Target, a carboxymuconolactone decarboxylase from Sporomusaceae: MEAEEIRQIFKDQFGFFPPCNVGANELGEDMGDLISQYHHLIWGEGVIPIKYRYLMALATAVYSEDDTRAKLELLKAVRNGATKEEIVEVFRQQVWMRGAPLIVKIVPLLKFLDKIEKA

Starting design, a 91-residue minibinder: QSDKEKLKEALDILDKFENILEEIKQAGVDDEKKDKVLEEVDKLKIKVRKYLEEVEKNPDEDFSDDIFIIYERIEEIFFMIEKLIDKLDKR

The predicted pose of the binder on its target:
């Protein structure tokens, strides 16, 4: 079986993947391909080590109060070596930037972090 | 869609990953990296089956975070398989 046939089976089975860009393939195969290339550009080789780029993404998601994105970025930060201490420092900076009411959004993320570290 | 249905769907996706990995093996190439990806699929299937048991035993519990973690891992495995397919183009 040729590589192109395998790739077509893969696209047919998982046209909604990758989930990190949920909906990109549903907007057209060309959008899916473009978003995949963009993802590779941003999350590939770079000057800032990948751990810190995911911590930056976490900060953005927390500041924006995007709970689903924050859980995703938190998980990716941990998988790329971020420690709880580093993550808590990011959260403390966001509280400084946005104010104490943000803590209500952060507490569930700390519970999620505990779950990730046990897994 | 219920937690049970999401977990069953996760198993279905992982079964499809195994099928694609077998097709990659038959196309010949890099048995070491393919075997590592298949190992990750097997480990995740075991984890998903354990959660299916937990959902049956604890129907009132919320497993949404556990399922989120499983699907993020499925995404990682998806990228691993995509890289294997890209290597076939270079041979």
């Amino acid at each position: 079986m040729e590589a192109e046939e395998i790739r077509q089976i893969f696209k047919d089975q998982f046209g909604f993947f990758p989930p990190c860009n949920v909906g990109a393939n549903e907007l057209g195969e060309d959008m899916g391909d473009l978003i995949s290339q963009y993802h590779h550009l941003i999350w590939g080789e770079g000057v800032i080590p990948i751990k810190y780029r995911y911590l930056m993404a976490l900060a953005t998601a927390v500041y924006s109060e995007d709970d689903t994105r924050a859980k995703l970025e938190l998980l990716k930060a941990v998988r790329n070596g971020a420690t709880k201490e580093e993550i808590v420092e990011v959260f403390r900076q966001q509280v400084w930037m946005r104010g104490a009411p943000l803590i209500v959004k952060i507490v569930p993320l700390l519970k999620f972090l505990d779950k990730i570290e046990k897994a | 869609q219920s937690d049970k249905e999401k977990l069953k769907e996760a198993l279905d996706i992982l079964d499809k990953f195994e099928n694609i990995l077998e097709e990659i093996k038959q196309a010949g190439v890099d048995d070491e990296k393919k075997d590592k990806v298949l190992e990750e699929v097997d480990k995740l299937k075991i984890k998903v089956r354990k959660y299916l048991e937990e959902v049956e035993k604890n129907p009132d519990e919320d497993f949404s975070d556990d399922i989120f973690i499983i699907y993020e891992r499925i995404e990682e495995i998806f990228f691993m398989i995509e890289k294997l397919i890209d290597k076939l183009d270079k041979r």

The target site includes an N-terminal helix bearing I6, R7, F10 and F14, the loop from F16 to V22, and helical surfaces where L72, L75 and F112 lie beside the basic K71, R79 and K115. The binder meets it with helices 1 and 3. Every structure and binding outcome here is computed, and none is measured.

Each variant is built on and compared with the template, the best design so far. Residues belong to the binder unless called the target's.

## Variant 1: F17R and I85L

The predicted interaction between the target and this variant is unaffected. In helix 1, F17 rests against target F14, whereas arginine reaches target F10 and hydrogen-bonds to target Q13. In helix 3, leucine at 85 keeps isoleucine's contacts with target I6 and R7 but loses target F10. New polar bonds may offset lost packing. The starting design remains the template.

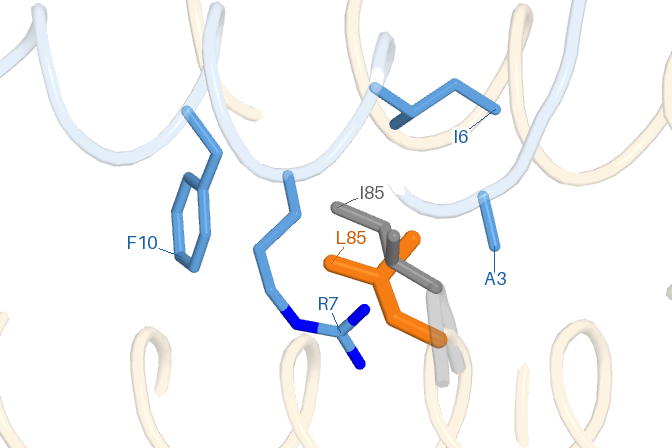
I85L beside target I6, R7 and F10, with the old side chain gray, the new one orange and target residues blue. In every panel, a dashed line is a polar contact in that particular model; the discussion ignores those that don't recur across predictions.

## Variant 2: F78N and I85V

With these replacements, the binder's modelled hold is neither tighter nor looser. F78, in helix 3, nestles among target F10, F14, F17 and P18; the small, polar asparagine meets target F10 and P19. Valine at 85 trades target I6 and F10 for target A3 and F17. Such rearrangement may compensate for the missing ring. Neither replacement is kept.

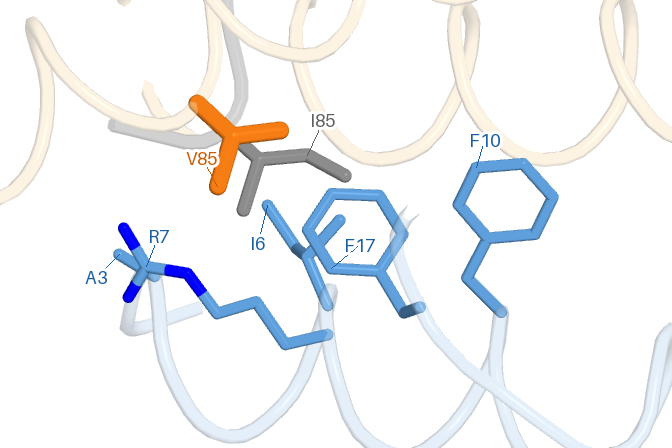
I85V with target A3, I6, R7, F10 and F17.

## Variant 3: E75V and F79L

This pair is computed to be a neutral change. Both positions face the target's loop from helix 3. Position 75 moves from target P19 to target F10 and P18, and position 79 from target P18 to V22. The pose shifts, so the nonpolar side chains seem to find a different but equivalent fit. The template stands.

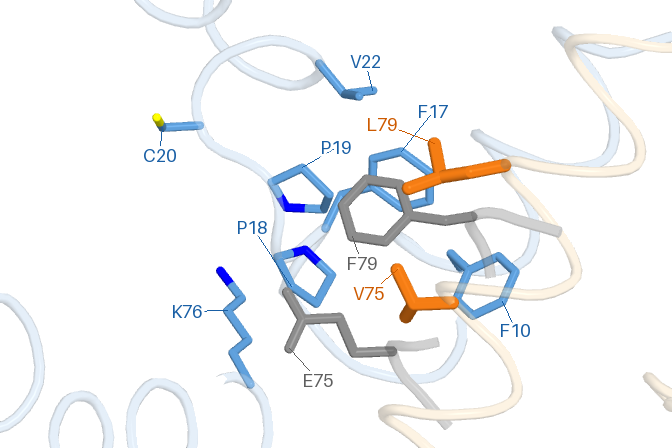
E75V and F79L near target F10, P18, P19 and V22.

## Variant 4: I20L and E75Q

The predicted interaction is again unaffected. Leucine at 20, in helix 1, retains target F10 but lets go of target F14. Glutamine, similar to glutamate in shape but uncharged, keeps target P19 and adds target F17. The charge at 75 appears dispensable in this template, which stays unchanged.

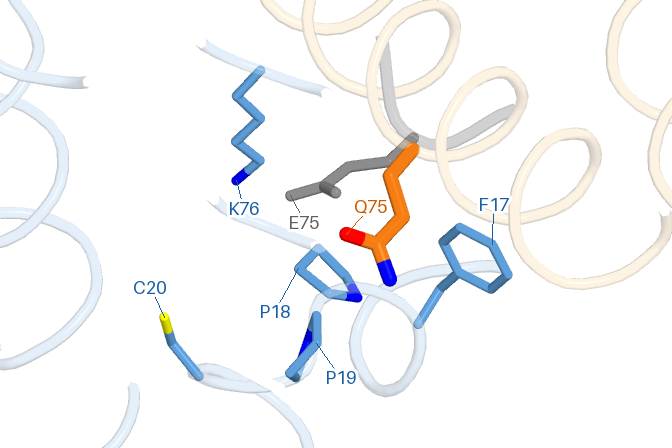
E75Q beside target F17, P18 and P19.

## Variant 5: E23M and F79E

The modelled hold on the target is about the same. Methionine at 23, in helix 1, adds target I9 to glutamate's contacts with target M1 and I6, as suits a flexible, nonpolar chain. Glutamate at 79 gives up target P18 and only grazes target H39, while E72 gains a salt bridge to target K76. Gains and losses plausibly cancel, and the pair is set aside.

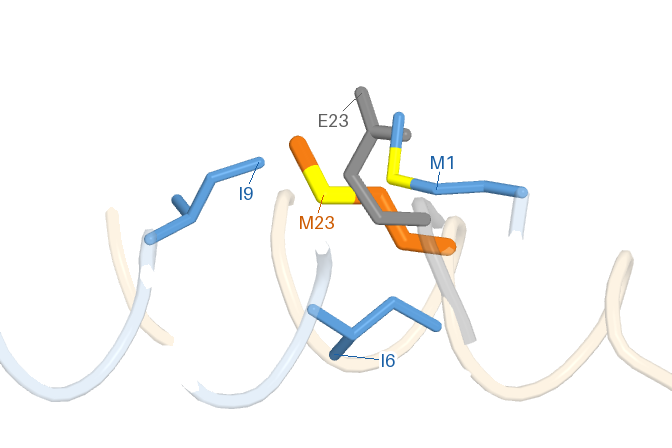
E23M with target M1, I6 and I9.

## Variant 6: E23D and I69F

These replacements are a predicted setback. In the template, E23 lies against target M1 and I6, and I69, in helix 3, against target F112. The variant cannot be placed reliably, so its contacts are unknown. Aspartate may be too short, or phenylalanine too bulky; the pair cannot tell us which. The template is retained.

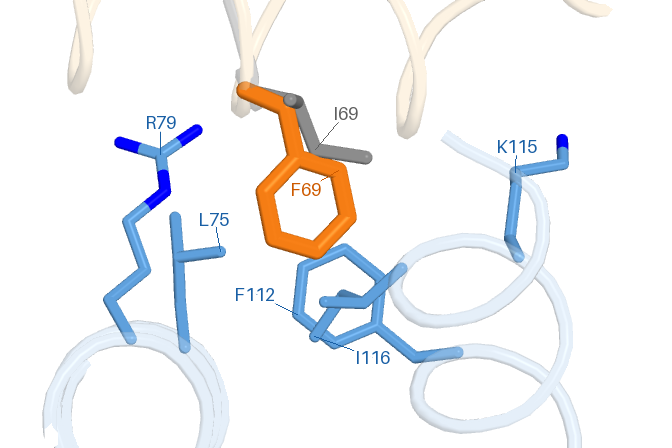
I69F near target F112, K115 and I116, with the variant laid onto the earlier design's pose.

## Variant 7: I20M and E23R

The computed interaction neither benefits nor suffers. Methionine at 20 keeps target F10 and exchanges target F14 for I9. Arginine at 23 leaves target M1 and I6, also for target I9. Since even a charge reversal is tolerated, position 23 probably contributes little through charge. Nothing is carried forward.

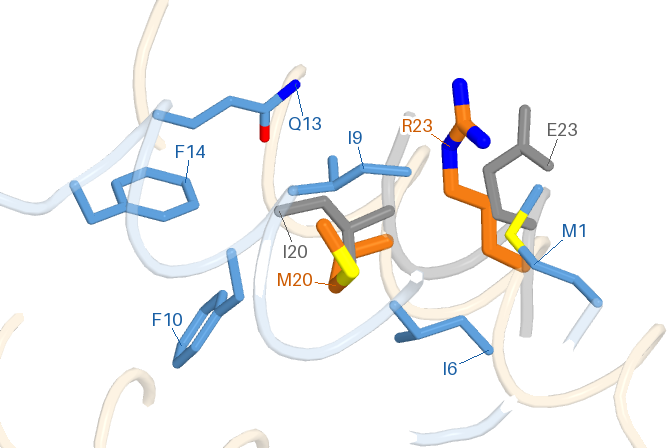
I20M and E23R facing target M1, I6, I9, F10 and F14.

## Variant 8: E75F and I81S

The predicted hold is no tighter and no looser. Phenylalanine at 75 keeps target P19 and joins the rings of target F14 and F17. Serine at 81, further along helix 3, loses isoleucine's contact with target F10. The pose shifts, and aromatic packing gained in one place may pay for packing lost in another. The template does not change.

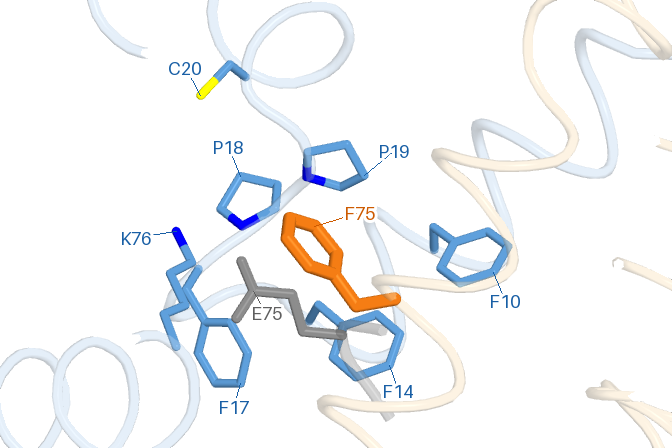
E75F among target F14, F17 and P19.

## Variant 9: R73W and E82L

The computed result is a neutral change. In helix 3, R73 only brushes target R79, and E82 only brushes target F10. Tryptophan and leucine make fuller contact with those same residues, but E76 loses its salt bridge to target R79, perhaps cancelling the gain. Neither replacement is adopted.

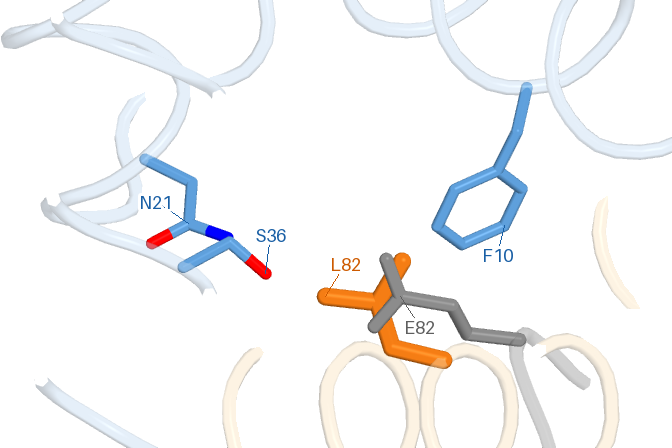
E82L beside target F10.

## Variant 10: D66E and D89E

The predicted interaction with the target benefits. Near opposite ends of helix 3, D66 forms a salt bridge with target K115, and D89 with target R7. Each glutamate preserves its bridge and also lies against its partner's side chain. D65 gains a bridge to target K115, and I69 reaches target I116.

The extra methylene plausibly supplies reach and packing without sacrificing charge, although neither replacement is tested alone. This variant becomes the template.

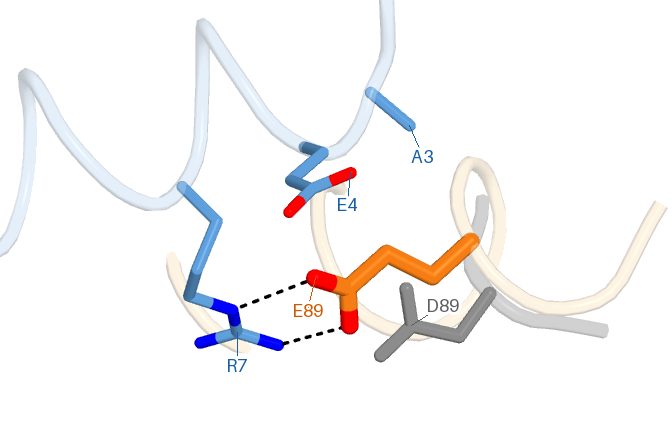
D89E with target A3, E4 and R7.

## Variant 11: E75F and D86Q

The modelled hold on the target is looser. E75, which touches target F17 in the new template, gives way to a ring against target P19, N21 and V22. In helix 3, neutral glutamine at 86 cannot form aspartate's salt bridge and hardly meets target R7. E75F is tolerated in variant 8, so the lost bridge is the likelier cause, though the templates differ. The pair is dropped.

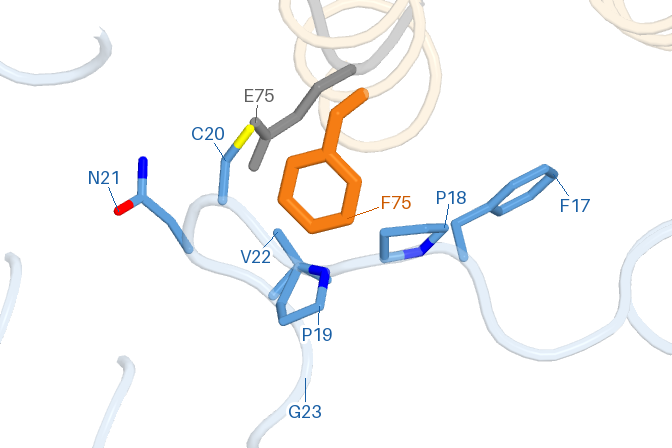
E75F beside target F17, P19, N21 and V22.

## Variant 12: E72D and R73K

This pair is predicted to be neutral. E72, in helix 3, lies against target L72 and L75. Aspartate loses target L72 but forms salt bridges with target K76 and R79, while lysine at 73 settles against target R79. The new bridges bring no evident gain, perhaps because exposed charges are already well satisfied by water. The template stays.

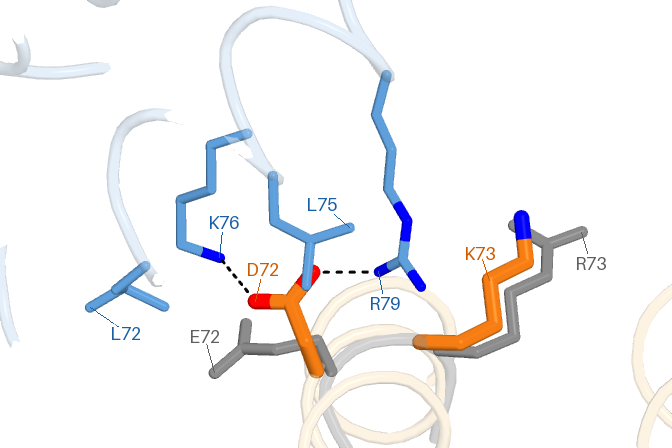
E72D and R73K with target L72, L75, K76 and R79.

## Variant 13: I24Q and D86N

The computed interaction suffers. Position 24, in helix 1, is marginal either way, grazing target I6 before and target M1 after. Asparagine at 86 has aspartate's shape without its charge, and the bridge to target R7 disappears. Together with variant 11, this suggests that the charge matters, although helix 1 also loses contacts. Neither replacement is kept.

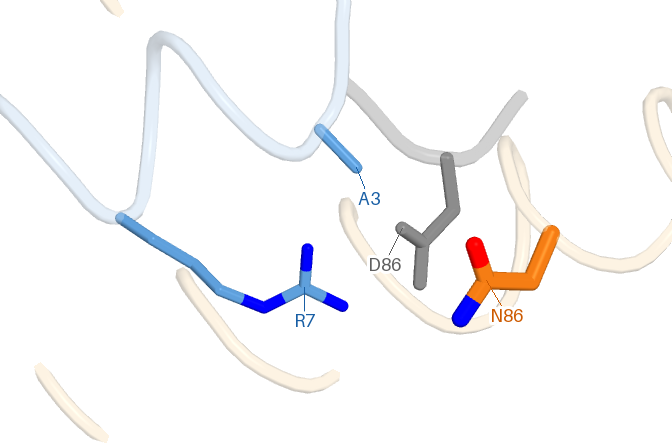
D86N near target A3 and R7.

## Variant 14: E82L and L88K

The binder's predicted hold loosens. Leucine at 82 touches target F10, as glutamate does in this template. Near the end of helix 3, L88 covers the small, nonpolar target A3, whereas lysine finds no lasting partner. The bridge from D86 to target R7 is also lost. Because E82L is tolerated in variant 9, suspicion falls on L88K, without proof. The template is unchanged.

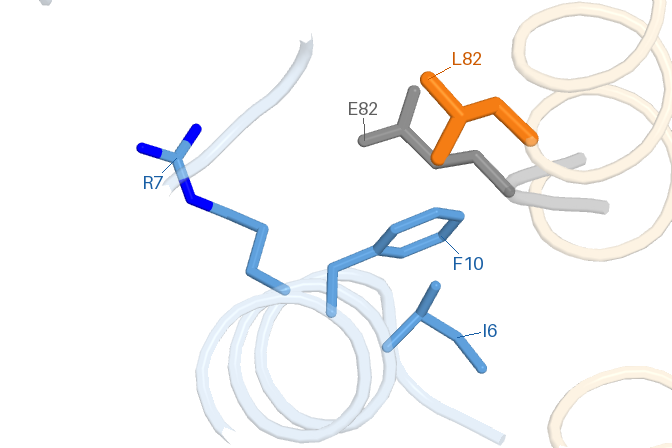
E82L with target I6, R7 and F10.

## Variant 15: I20E and F78L

The pair is a computed setback. I20 lies against target I9 and F10, but glutamate makes no stable contact. The pose shifts, and position 78 leaves target F10, F14, F17 and P18 for target A3 and I6. A charge facing a nonpolar patch and a smaller side chain at 78 could each unsettle the fit. The template is retained.

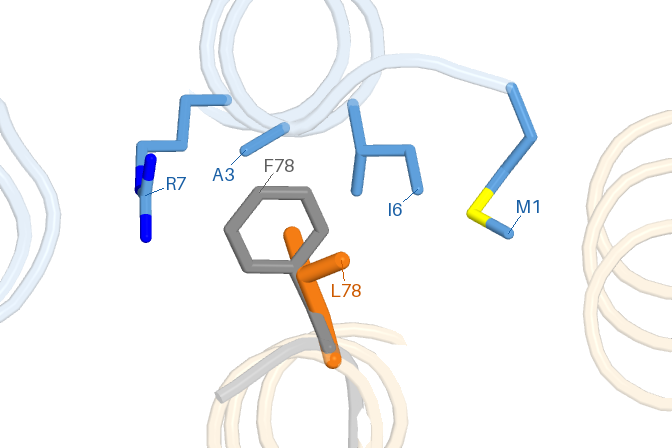
F78L near target A3 and I6, with the old binder laid onto the new pose.

## Variant 16: F17A and K57E

The predicted interaction benefits greatly. F17 rests against target F14, which alanine scarcely reaches. Position 57, in helix 2, makes no sustained target contact with either charge. Elsewhere, E75 gains a hydrogen bond to the backbone of target N21, and F78 exchanges target F17 for F16.

Removing the ring may let the target's loop settle differently against helix 3, but the local contacts do not explain so large a gain, and K57E may contribute. This variant becomes the template.

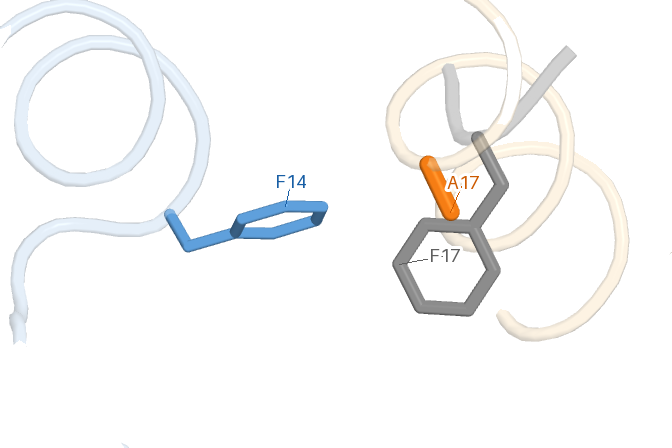
F17A beside target F14.

## Variant 17: I69E and E75D

The modelled hold is far looser. In the template, I69 sits against target F112 and I116, and E75 hydrogen-bonds to target N21. The variant has no trustworthy pose. Presumably a carboxylate suits the nonpolar patch poorly, and aspartate may fall short of the loop, but the effects cannot be separated. Both replacements are discarded.

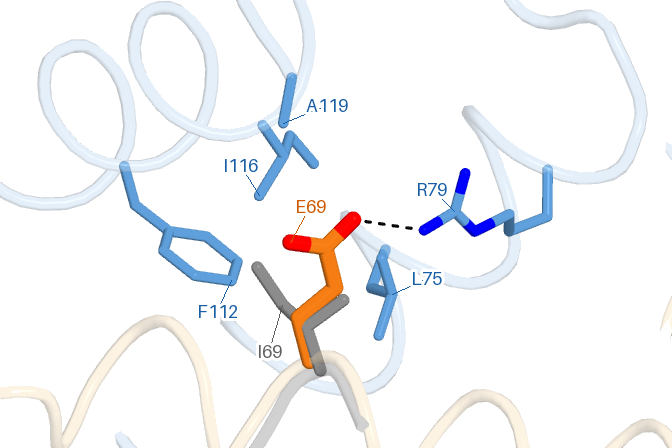
I69E near target F112 and I116.

## Variant 18: E23M and F78L

These replacements are a large predicted setback. Methionine firms up glutamate's faint contacts with target M1, I6 and I9. Leucine at 78 keeps target F10 and F14 but exchanges target F16 and P19 for F17, and E75 loses its bond to target N21. E23M is tolerated in variant 5, while both F78L variants fare worse, which points to leucine. Size alone cannot be the reason, since variant 2 tolerates asparagine on the starting template. The pair is not kept.

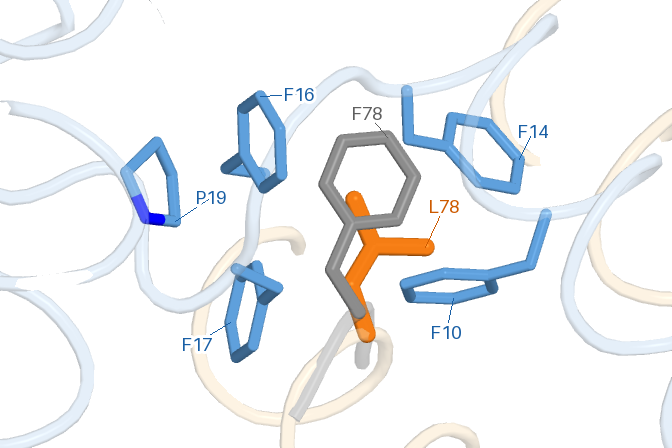
F78L among target F10, F14, F16, F17 and P19.

## The resulting design and its site

The best design is variant 16, carrying F17A, K57E, D66E and D89E: QSDKEKLKEALDILDKAENILEEIKQAGVDDEKKDKVLEEVDKLKIKVRKYLEEVEENPDEDFSDEIFIIYERIEEIFFMIEKLIDKLEKR

Its interface is predicted with confidence, and its computed binding is far better than that of the start.

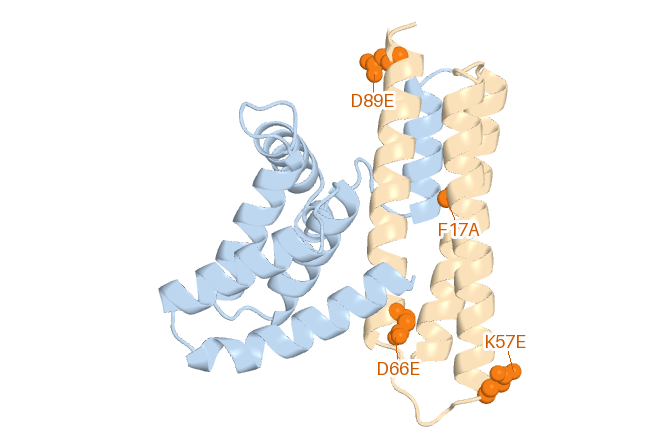
The final complex, with the target pale blue, the binder pale orange and side chains that differ from the start as orange spheres.

The predictions favor a helix 3 with nonpolar packing and acidic side chains near both ends. D86 and E89 pair with target R7, D65 with target K71 and K115, and E66 with target K115. Between them, F68 and I69 cover target F112, E76 pairs with target R79, E75 bonds to the backbone of target N21, and F78 sits among target F10, F14, F16 and P19. I85 and L88 cover the start of the target's first helix. In helix 1, the models favor a nonpolar residue at 20 and alanine at 17, the latter tested only alongside E57, while position 23 accepts varied long side chains.

The predictions argue against neutralizing D86, placing charges at 20, 69 or 88, enlarging I69 to phenylalanine, putting leucine at 78, and shortening E75 once it reaches the loop. Every one of these comes from a paired replacement, so each is an inference about what this target prefers.